# Tuning a minibinder against a Lewinellaceae thioredoxin

The target is a thiol reductase thioredoxin from Lewinellaceae.

Target sequence: MNNRAPYRLFEGNSMSPIISESEEKPVVLLFTAEWLGSAHILETFFKELAPEYPKLVIYKVDVDSNQDLPTQFGISQVPTTVFLRDGEIREYVLGVLSKRKLRQKFQNLLDES

Starting binder sequence: SPEDRYRGLRPEDRGEVEEMRDRLRELVRTSTDEEKRRERRLMASLYTYALDNPDQVRDWDGIREGYAALAA

Every structure and every change in binding described here is a computational prediction, not an experimental observation.

## 1. R38Y

R38Y, in the binder's second helix, makes the design less likely to bind, by the model. Arg38 lies against the target's Ile19 and Ser20 and forms a salt bridge with its Glu23, whereas tyrosine keeps only the Ile19 contact. The binder's Arg41 picks up Glu23 but stops resting against the target's Glu88, which suggests that one arginine cannot fully serve both acidic sites. The starting design remains the template, the best design so far and the base for the next substitution.

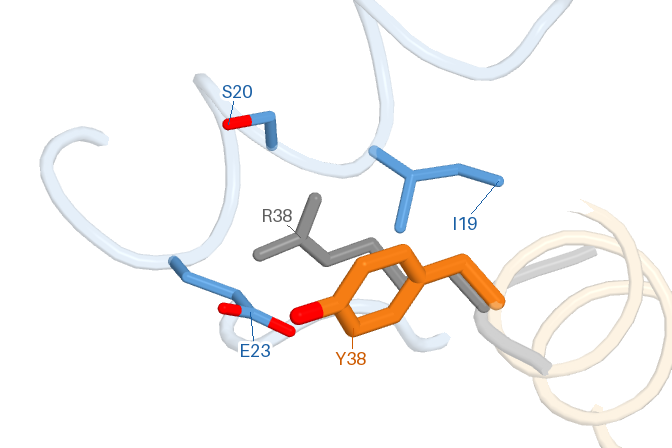
R38Y beside the target's Ile19, Ser20 and Glu23, with the old side chain in gray, the new one in orange and target residues in blue. Here and below, any dashes link polar atoms that lie close in one sampled model; only those that persist from model to model count as bonds in the text.

## 2. D59N

The model finds the D59N variant more likely to bind. Asp59, in the binder loop before the third helix, contacts the target's Gly74, and asparagine reaches Ser76 as well. The two side chains are nearly the same size, so the gain probably comes from chemistry: a neutral amide that can donate hydrogen bonds may suit this uncharged target loop better than a carboxylate does. This variant becomes the template.

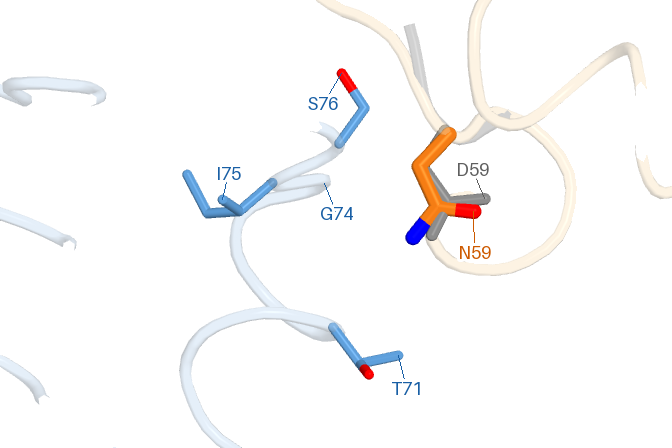
D59N with the target's Thr71, Gly74, Ile75 and Ser76.

## 3. E35V

With E35V, the predicted likelihood of binding is about the same. Glu35, in the binder's second helix, rests against the target's Ser16, which the shorter valine only grazes. In this template, neither the charge nor that contact seems to contribute much. Glu35 stays.

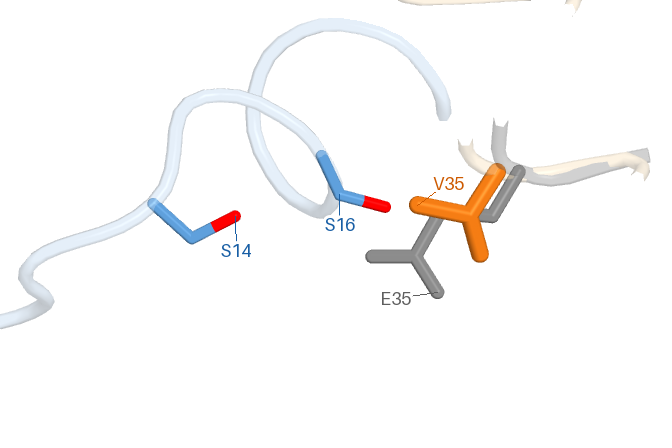
E35V near the target's Ser14 and Ser16.

## 4. Y49W

Y49W leaves the design about as likely to bind as the template, by the model. Tyr49, in the binder's second helix, lies along the target's Arg90, Glu91 and Tyr92 and hydrogen-bonds to the Tyr92 backbone. Tryptophan covers the same stretch of strand without that bond, while the binder's Tyr6 gains contact with the target's Ser76. A broad aromatic surface may be the main requirement here. The template keeps tyrosine.

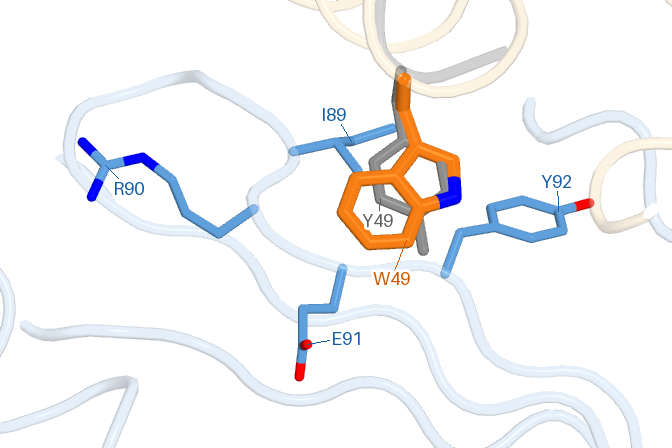
Y49W against the target's Ile89, Arg90, Glu91 and Tyr92.

## 5. S45T

The model sees no real change with S45T. At this position in the binder's second helix, serine and threonine both touch the target's Glu88 and hydrogen-bond to the backbone of its Ile89. The hydroxyl is preserved, and the extra methyl group finds no new partner. The substitution is not carried forward.

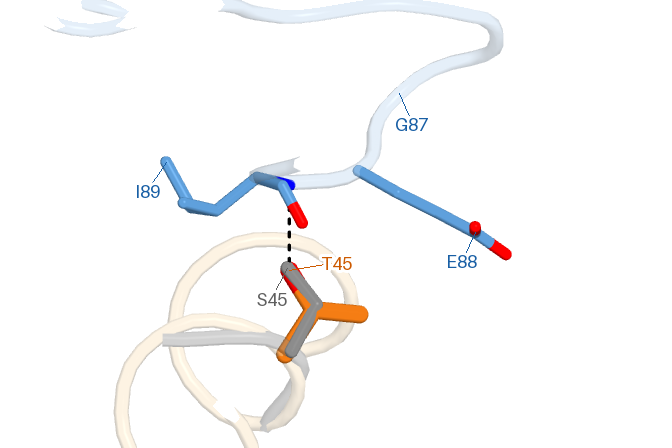
S45T beside the target's Gly87, Glu88 and Ile89.

## 6. R5Q+Y6Q

The double substitution R5Q+Y6Q is predicted to be roughly as likely to bind as the template. Both positions lie in a loop near the binder's N terminus. Arg5 skims the target's Ile75 and Ser76, and Gln5 skims only Ser76. The binder's Tyr6 also brushes Ser76, while Gln6 has no lasting target contact. These marginal contacts apparently leave little to lose, and the template is unchanged.

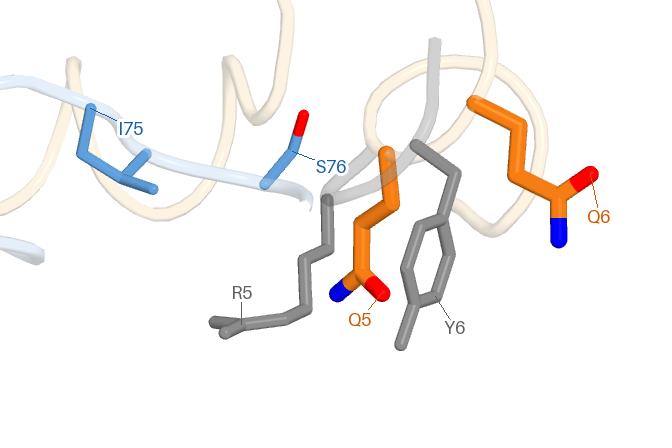
R5Q+Y6Q near the target's Ile75 and Ser76.

## 7. E39Q+G62A

Together, E39Q+G62A make the design more likely to bind, by the model. Glu39, in the binder's second helix, lies against the target's Met15 and Ile19. Glutamine keeps Met15, gives up Ile19 and adds a hydrogen bond to Ser16. In the binder's third helix, residue 62 only grazes the target's Thr71, before and after.

The new hydrogen bond could explain the gain, but alanine also tends to stabilize a helix better than glycine, and this variant cannot separate the effects. Both substitutions join D59N in the template.

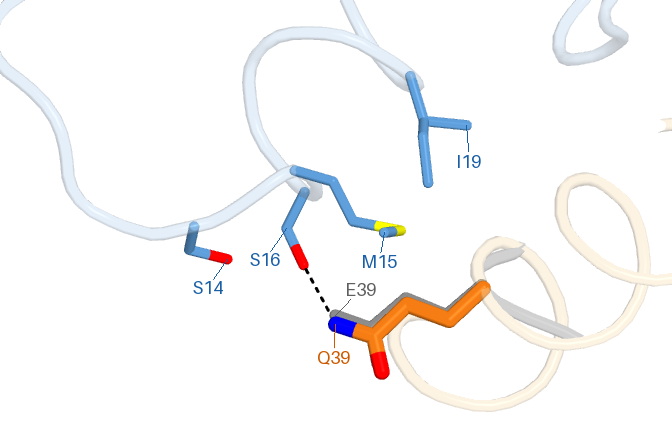
E39Q with the target's Ser14, Met15, Ser16 and Ile19.

## 8. Q56F

Predicted binding becomes far less likely with Q56F. The binder's loop residue Gln56 lightly touches the target's Tyr92, Val93 and Leu94, and phenylalanine settles more firmly onto Tyr92 and Leu94. However, the binder's Val57, Arg58 and Asn59 lose their respective contacts with the target's Tyr92, Leu94 and Gly74. The ring seems to win its place at the expense of the rest of the loop, and Gln56 is retained.

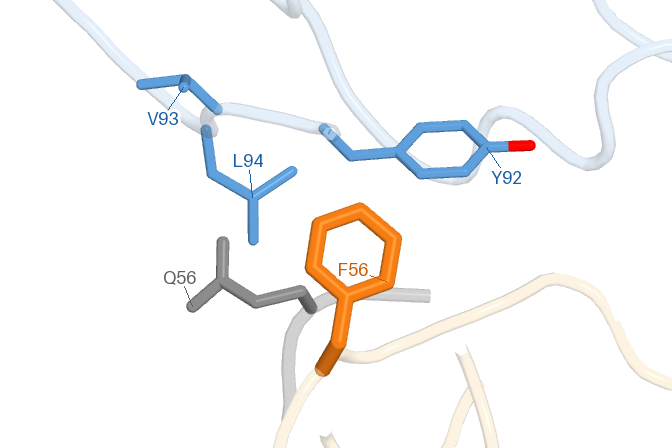
Q56F beside the target's Tyr92, Val93 and Leu94.

## 9. R41M

The R41M variant is less likely to bind, according to the model. From the binder's second helix, Arg41 lies against the target's Glu88, forms a salt bridge with it and hydrogen-bonds to the backbone of Asp86. Methionine, uncharged and unable to donate a hydrogen bond, merely brushes the target's Gly87. This acidic patch appears to call for a positive partner, and Arg41 stays.

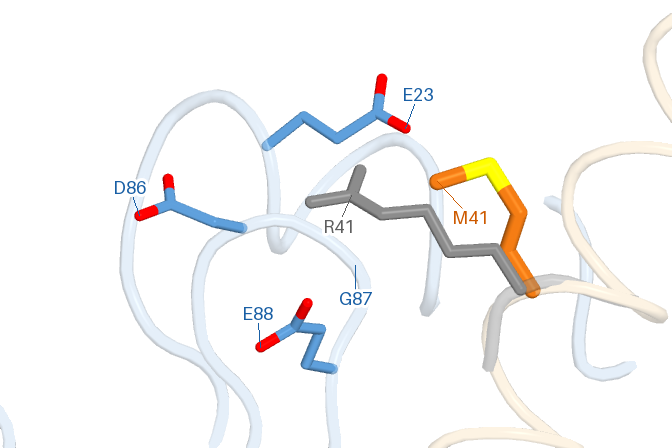
R41M with the target's Glu23, Asp86, Gly87 and Glu88.

## 10. Y49S+R58K

By the model, Y49S+R58K is far less likely to bind. The binder's Tyr49 spans the target strand from Ile89 to Tyr92 and bonds to its backbone, but serine hardly reaches Tyr92. In the binder's loop, Arg58 rests on the target's Leu94, whereas lysine makes only glancing contact with Gly74, Ser76 and Gln77. Losing the ring is a plausible cause, given that tryptophan is tolerated, but R58K may share the blame. Neither is kept.

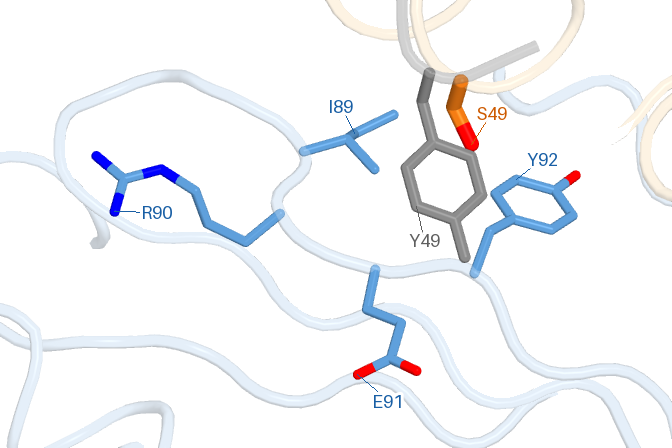
Y49S against the target's Ile89, Arg90, Glu91 and Tyr92.

## 11. R5S

R5S lowers the modelled likelihood of binding. The binder's Arg5 only skims the target's Ile75 and Ser76, and serine still skims Ser76. Elsewhere, the binder's Arg38 stops lying against the target's Glu23. The local contacts do not explain the result, particularly since glutamine was tolerated here alongside Y6Q. The template keeps Arg5.

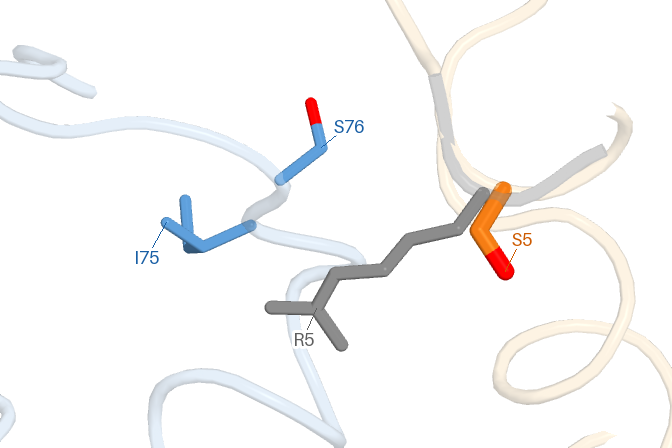
R5S near the target's Ile75 and Ser76.

## 12. Y6F

Y6F yields a design that the model considers more likely to bind. Tyr6, in the binder's N-terminal loop, only brushes the target's Ser76, while phenylalanine sits against it. Removing the hydroxyl may let the ring settle closer, turning a marginal contact into a useful one. Y6F is added to the template.

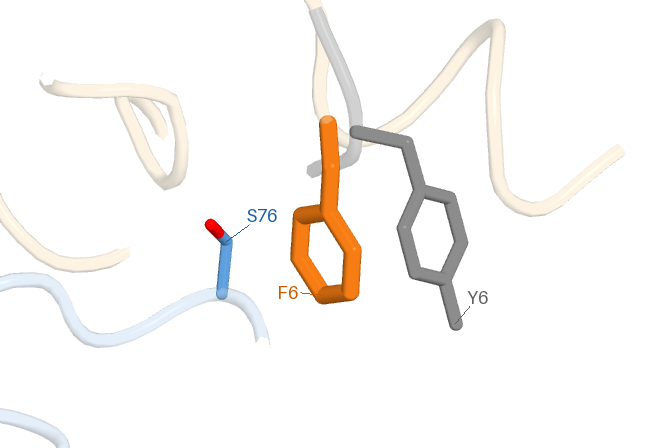
Y6F beside the target's Ser76.

## 13. L46F

With L46F, the design is much less likely to bind, by the model. Leu46, in the binder's second helix, contacts the target's Ile89 and Tyr92, and phenylalanine adds Phe73. Meanwhile, the binder's Leu42 loses the target's Leu84, and its Tyr49 loses the target's Ile89. The larger ring probably crowds a hydrophobic patch that leucine already fits. Leu46 stays.

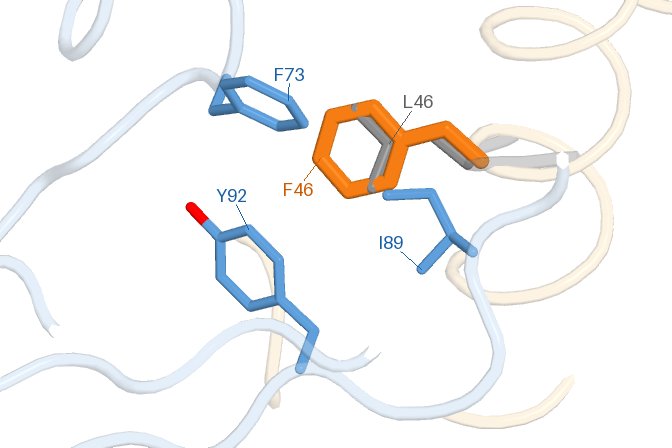
L46F among the target's Phe73, Ile89 and Tyr92.

## 14. K36R

The model rates K36R as less likely to bind. Neither lysine nor arginine makes lasting contact with the target from this position in the binder's second helix, and both are positively charged. The contacts offer no explanation, and the substitution is dropped.

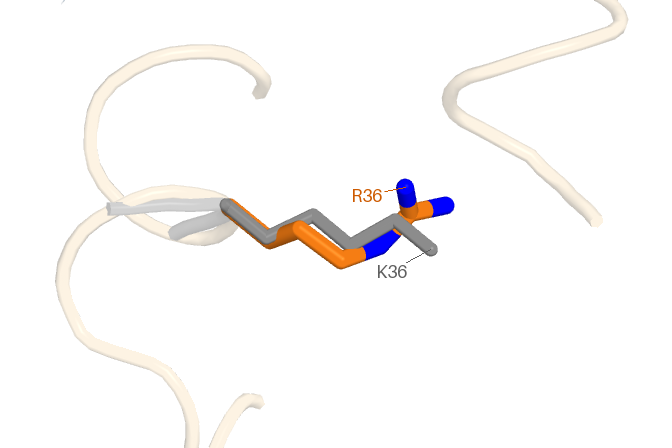
K36R, with no target residue close enough to be drawn.

## 15. Q39M

Q39M makes binding far less likely in the model. The binder's Gln39 rests on the target's Met15 and hydrogen-bonds to Ser16, while methionine only grazes Met15, Ser16 and Ile19.

The binder also shifts. Its Pro2 and Phe6 meet the target's Trp35, and Phe6 reaches the target's Val78. Its Glu35 and Arg38 lose their hydrogen bonds to the target's Ser16 and Ser20, and its Leu42 leaves the target's Leu84. The amide may help hold the second helix in place, and the template keeps it.

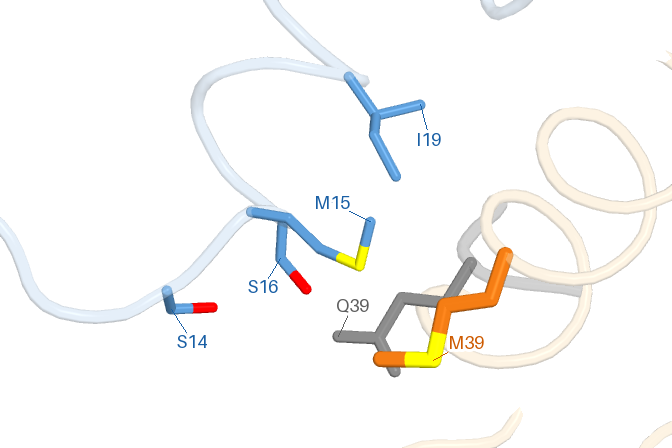
Q39M with the target's Ser14, Met15, Ser16 and Ile19.

## 16. Q39S

The Q39S variant is also far less likely to bind, by the model. Serine makes only faint contact with the target's Met15 and Ile19 and lacks glutamine's bond to Ser16. The binder's Glu35 and Arg38 again lose their hydrogen bonds, and its Tyr49 loses the target's Ile89. Polarity alone seems insufficient, perhaps because serine is too short. Gln39 stays.

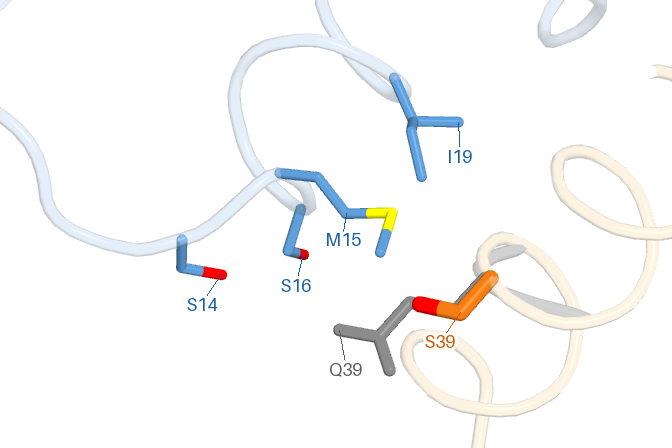
Q39S near the target's Ser14, Met15, Ser16 and Ile19.

## 17. R38H

R38H sharply reduces the predicted likelihood of binding. In this template, the binder's Arg38 lies against the target's Ile19 and Glu23, with a hydrogen bond to Ser20 and a salt bridge to Glu23. Histidine keeps only Ile19.

As with R38Y, the binder's Arg41 takes up Glu23 and no longer rests against the target's Glu88. The binder's Leu46 gains the target's Phe73, while its Tyr49 loses Ile89. Both rings tried here seem to lack the reach and reliable positive charge of arginine, which remains in the template.

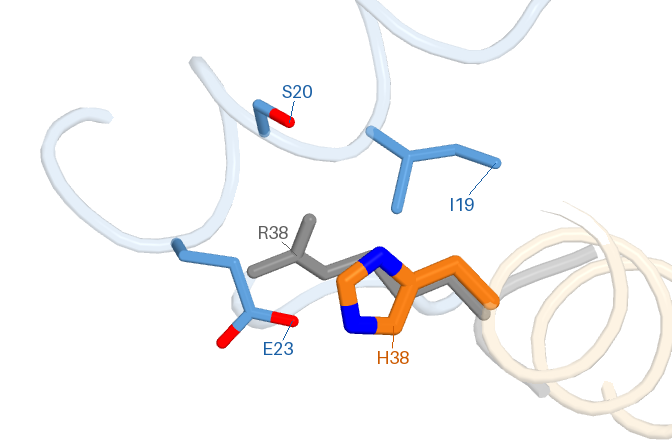
R38H beside the target's Ile19, Ser20 and Glu23.

## 18. Q39F

According to the model, Q39F is much less likely to bind. Phenylalanine lies against the target's Met15, Ser16 and Ile19 but cannot make glutamine's hydrogen bond.

The binder moves, bringing its Phe6 to the target's Val63 and letting its Arg23 hydrogen-bond to the target's Thr71 and Gln67 backbone. Its Arg38 loses the bond to Ser20 and its close fit with Glu23, and its Leu42 loses Leu84. Added bulk apparently cannot replace a well-placed amide, and the variant is set aside.

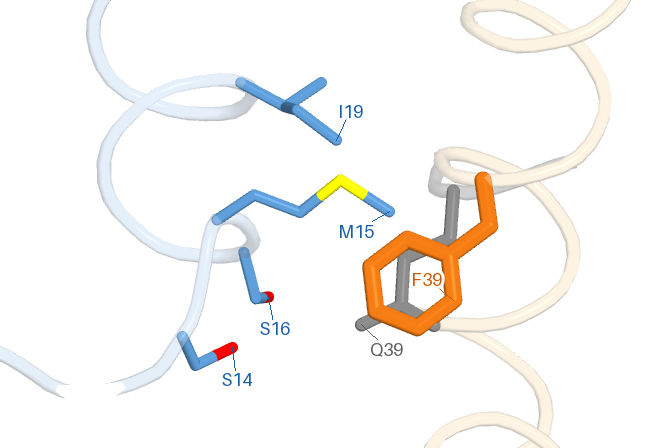
Q39F against the target's Ser14, Met15, Ser16 and Ile19.

## 19. N59S

N59S leaves the design far less likely to bind, by the model. The binder's Asn59 contacts the target's Gly74 and Ser76 and, in this template, hydrogen-bonds to the backbone of Ile75. Serine bonds to Ser76 instead. The binder's Ala62 replaces its Ile63 against Gly74, while its Arg38 and Tyr49 no longer lie against the target's Glu23 and Ile89. Since asparagine outperforms both aspartate and serine, its backbone bond is probably valuable. Asn59 is kept.

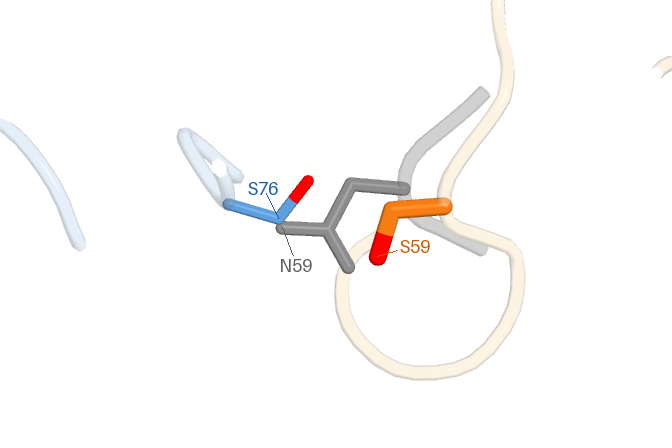
N59S beside the target's Ser76, with the old binder laid onto the new pose.

## The final design

The best design carries Y6F+E39Q+D59N+G62A. By the model, it is far more likely to bind than the starting design, and its interface is predicted with confidence.

Final binder sequence: SPEDRFRGLRPEDRGEVEEMRDRLRELVRTSTDEEKRRQRRLMASLYTYALDNPDQVRNWDAIREGYAALAA

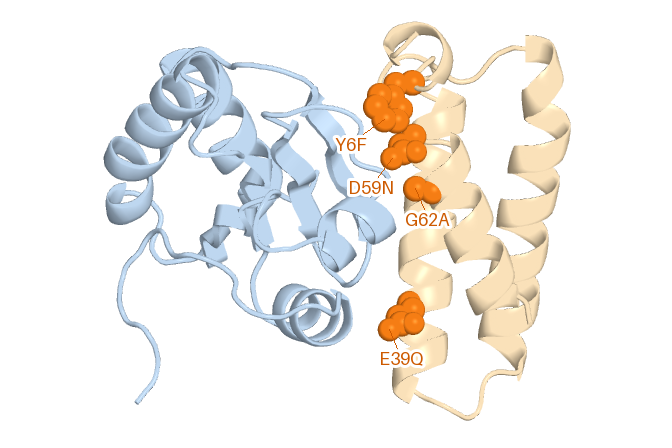
The whole final complex, with the target in pale blue, the binder in pale orange and the side chains that differ from the start as orange spheres.

## What this target wants from a binder

The predictions favor a helix with a closely fitted hydrophobic center. The binder's Leu42, never substituted, contacts the target's Met15, Ile19, Phe73, Leu84, Glu88 and Ile89. Beside it, position 46 prefers leucine to phenylalanine. Along the target strand from Glu88 to Tyr92, binder position 45 accepts serine or threonine, and position 49 accepts tyrosine or tryptophan.

Around that center, the model favors specific polar side chains on the binder. Arginines at 38 and 41 pair with the target's Glu23 and Glu88, glutamine at 39 bonds to its Ser16, and asparagine at 59 bonds to its Ile75 backbone. At the edge, phenylalanine at binder position 6 suits the target's Ser76.

The predictions argue against replacing either arginine, exchanging the amides at 39 and 59 for serine, or putting a hydrophobic residue at 39. They also disfavor extra bulk at 46 and 56, where phenylalanine improves its own contacts while its neighbors lose theirs.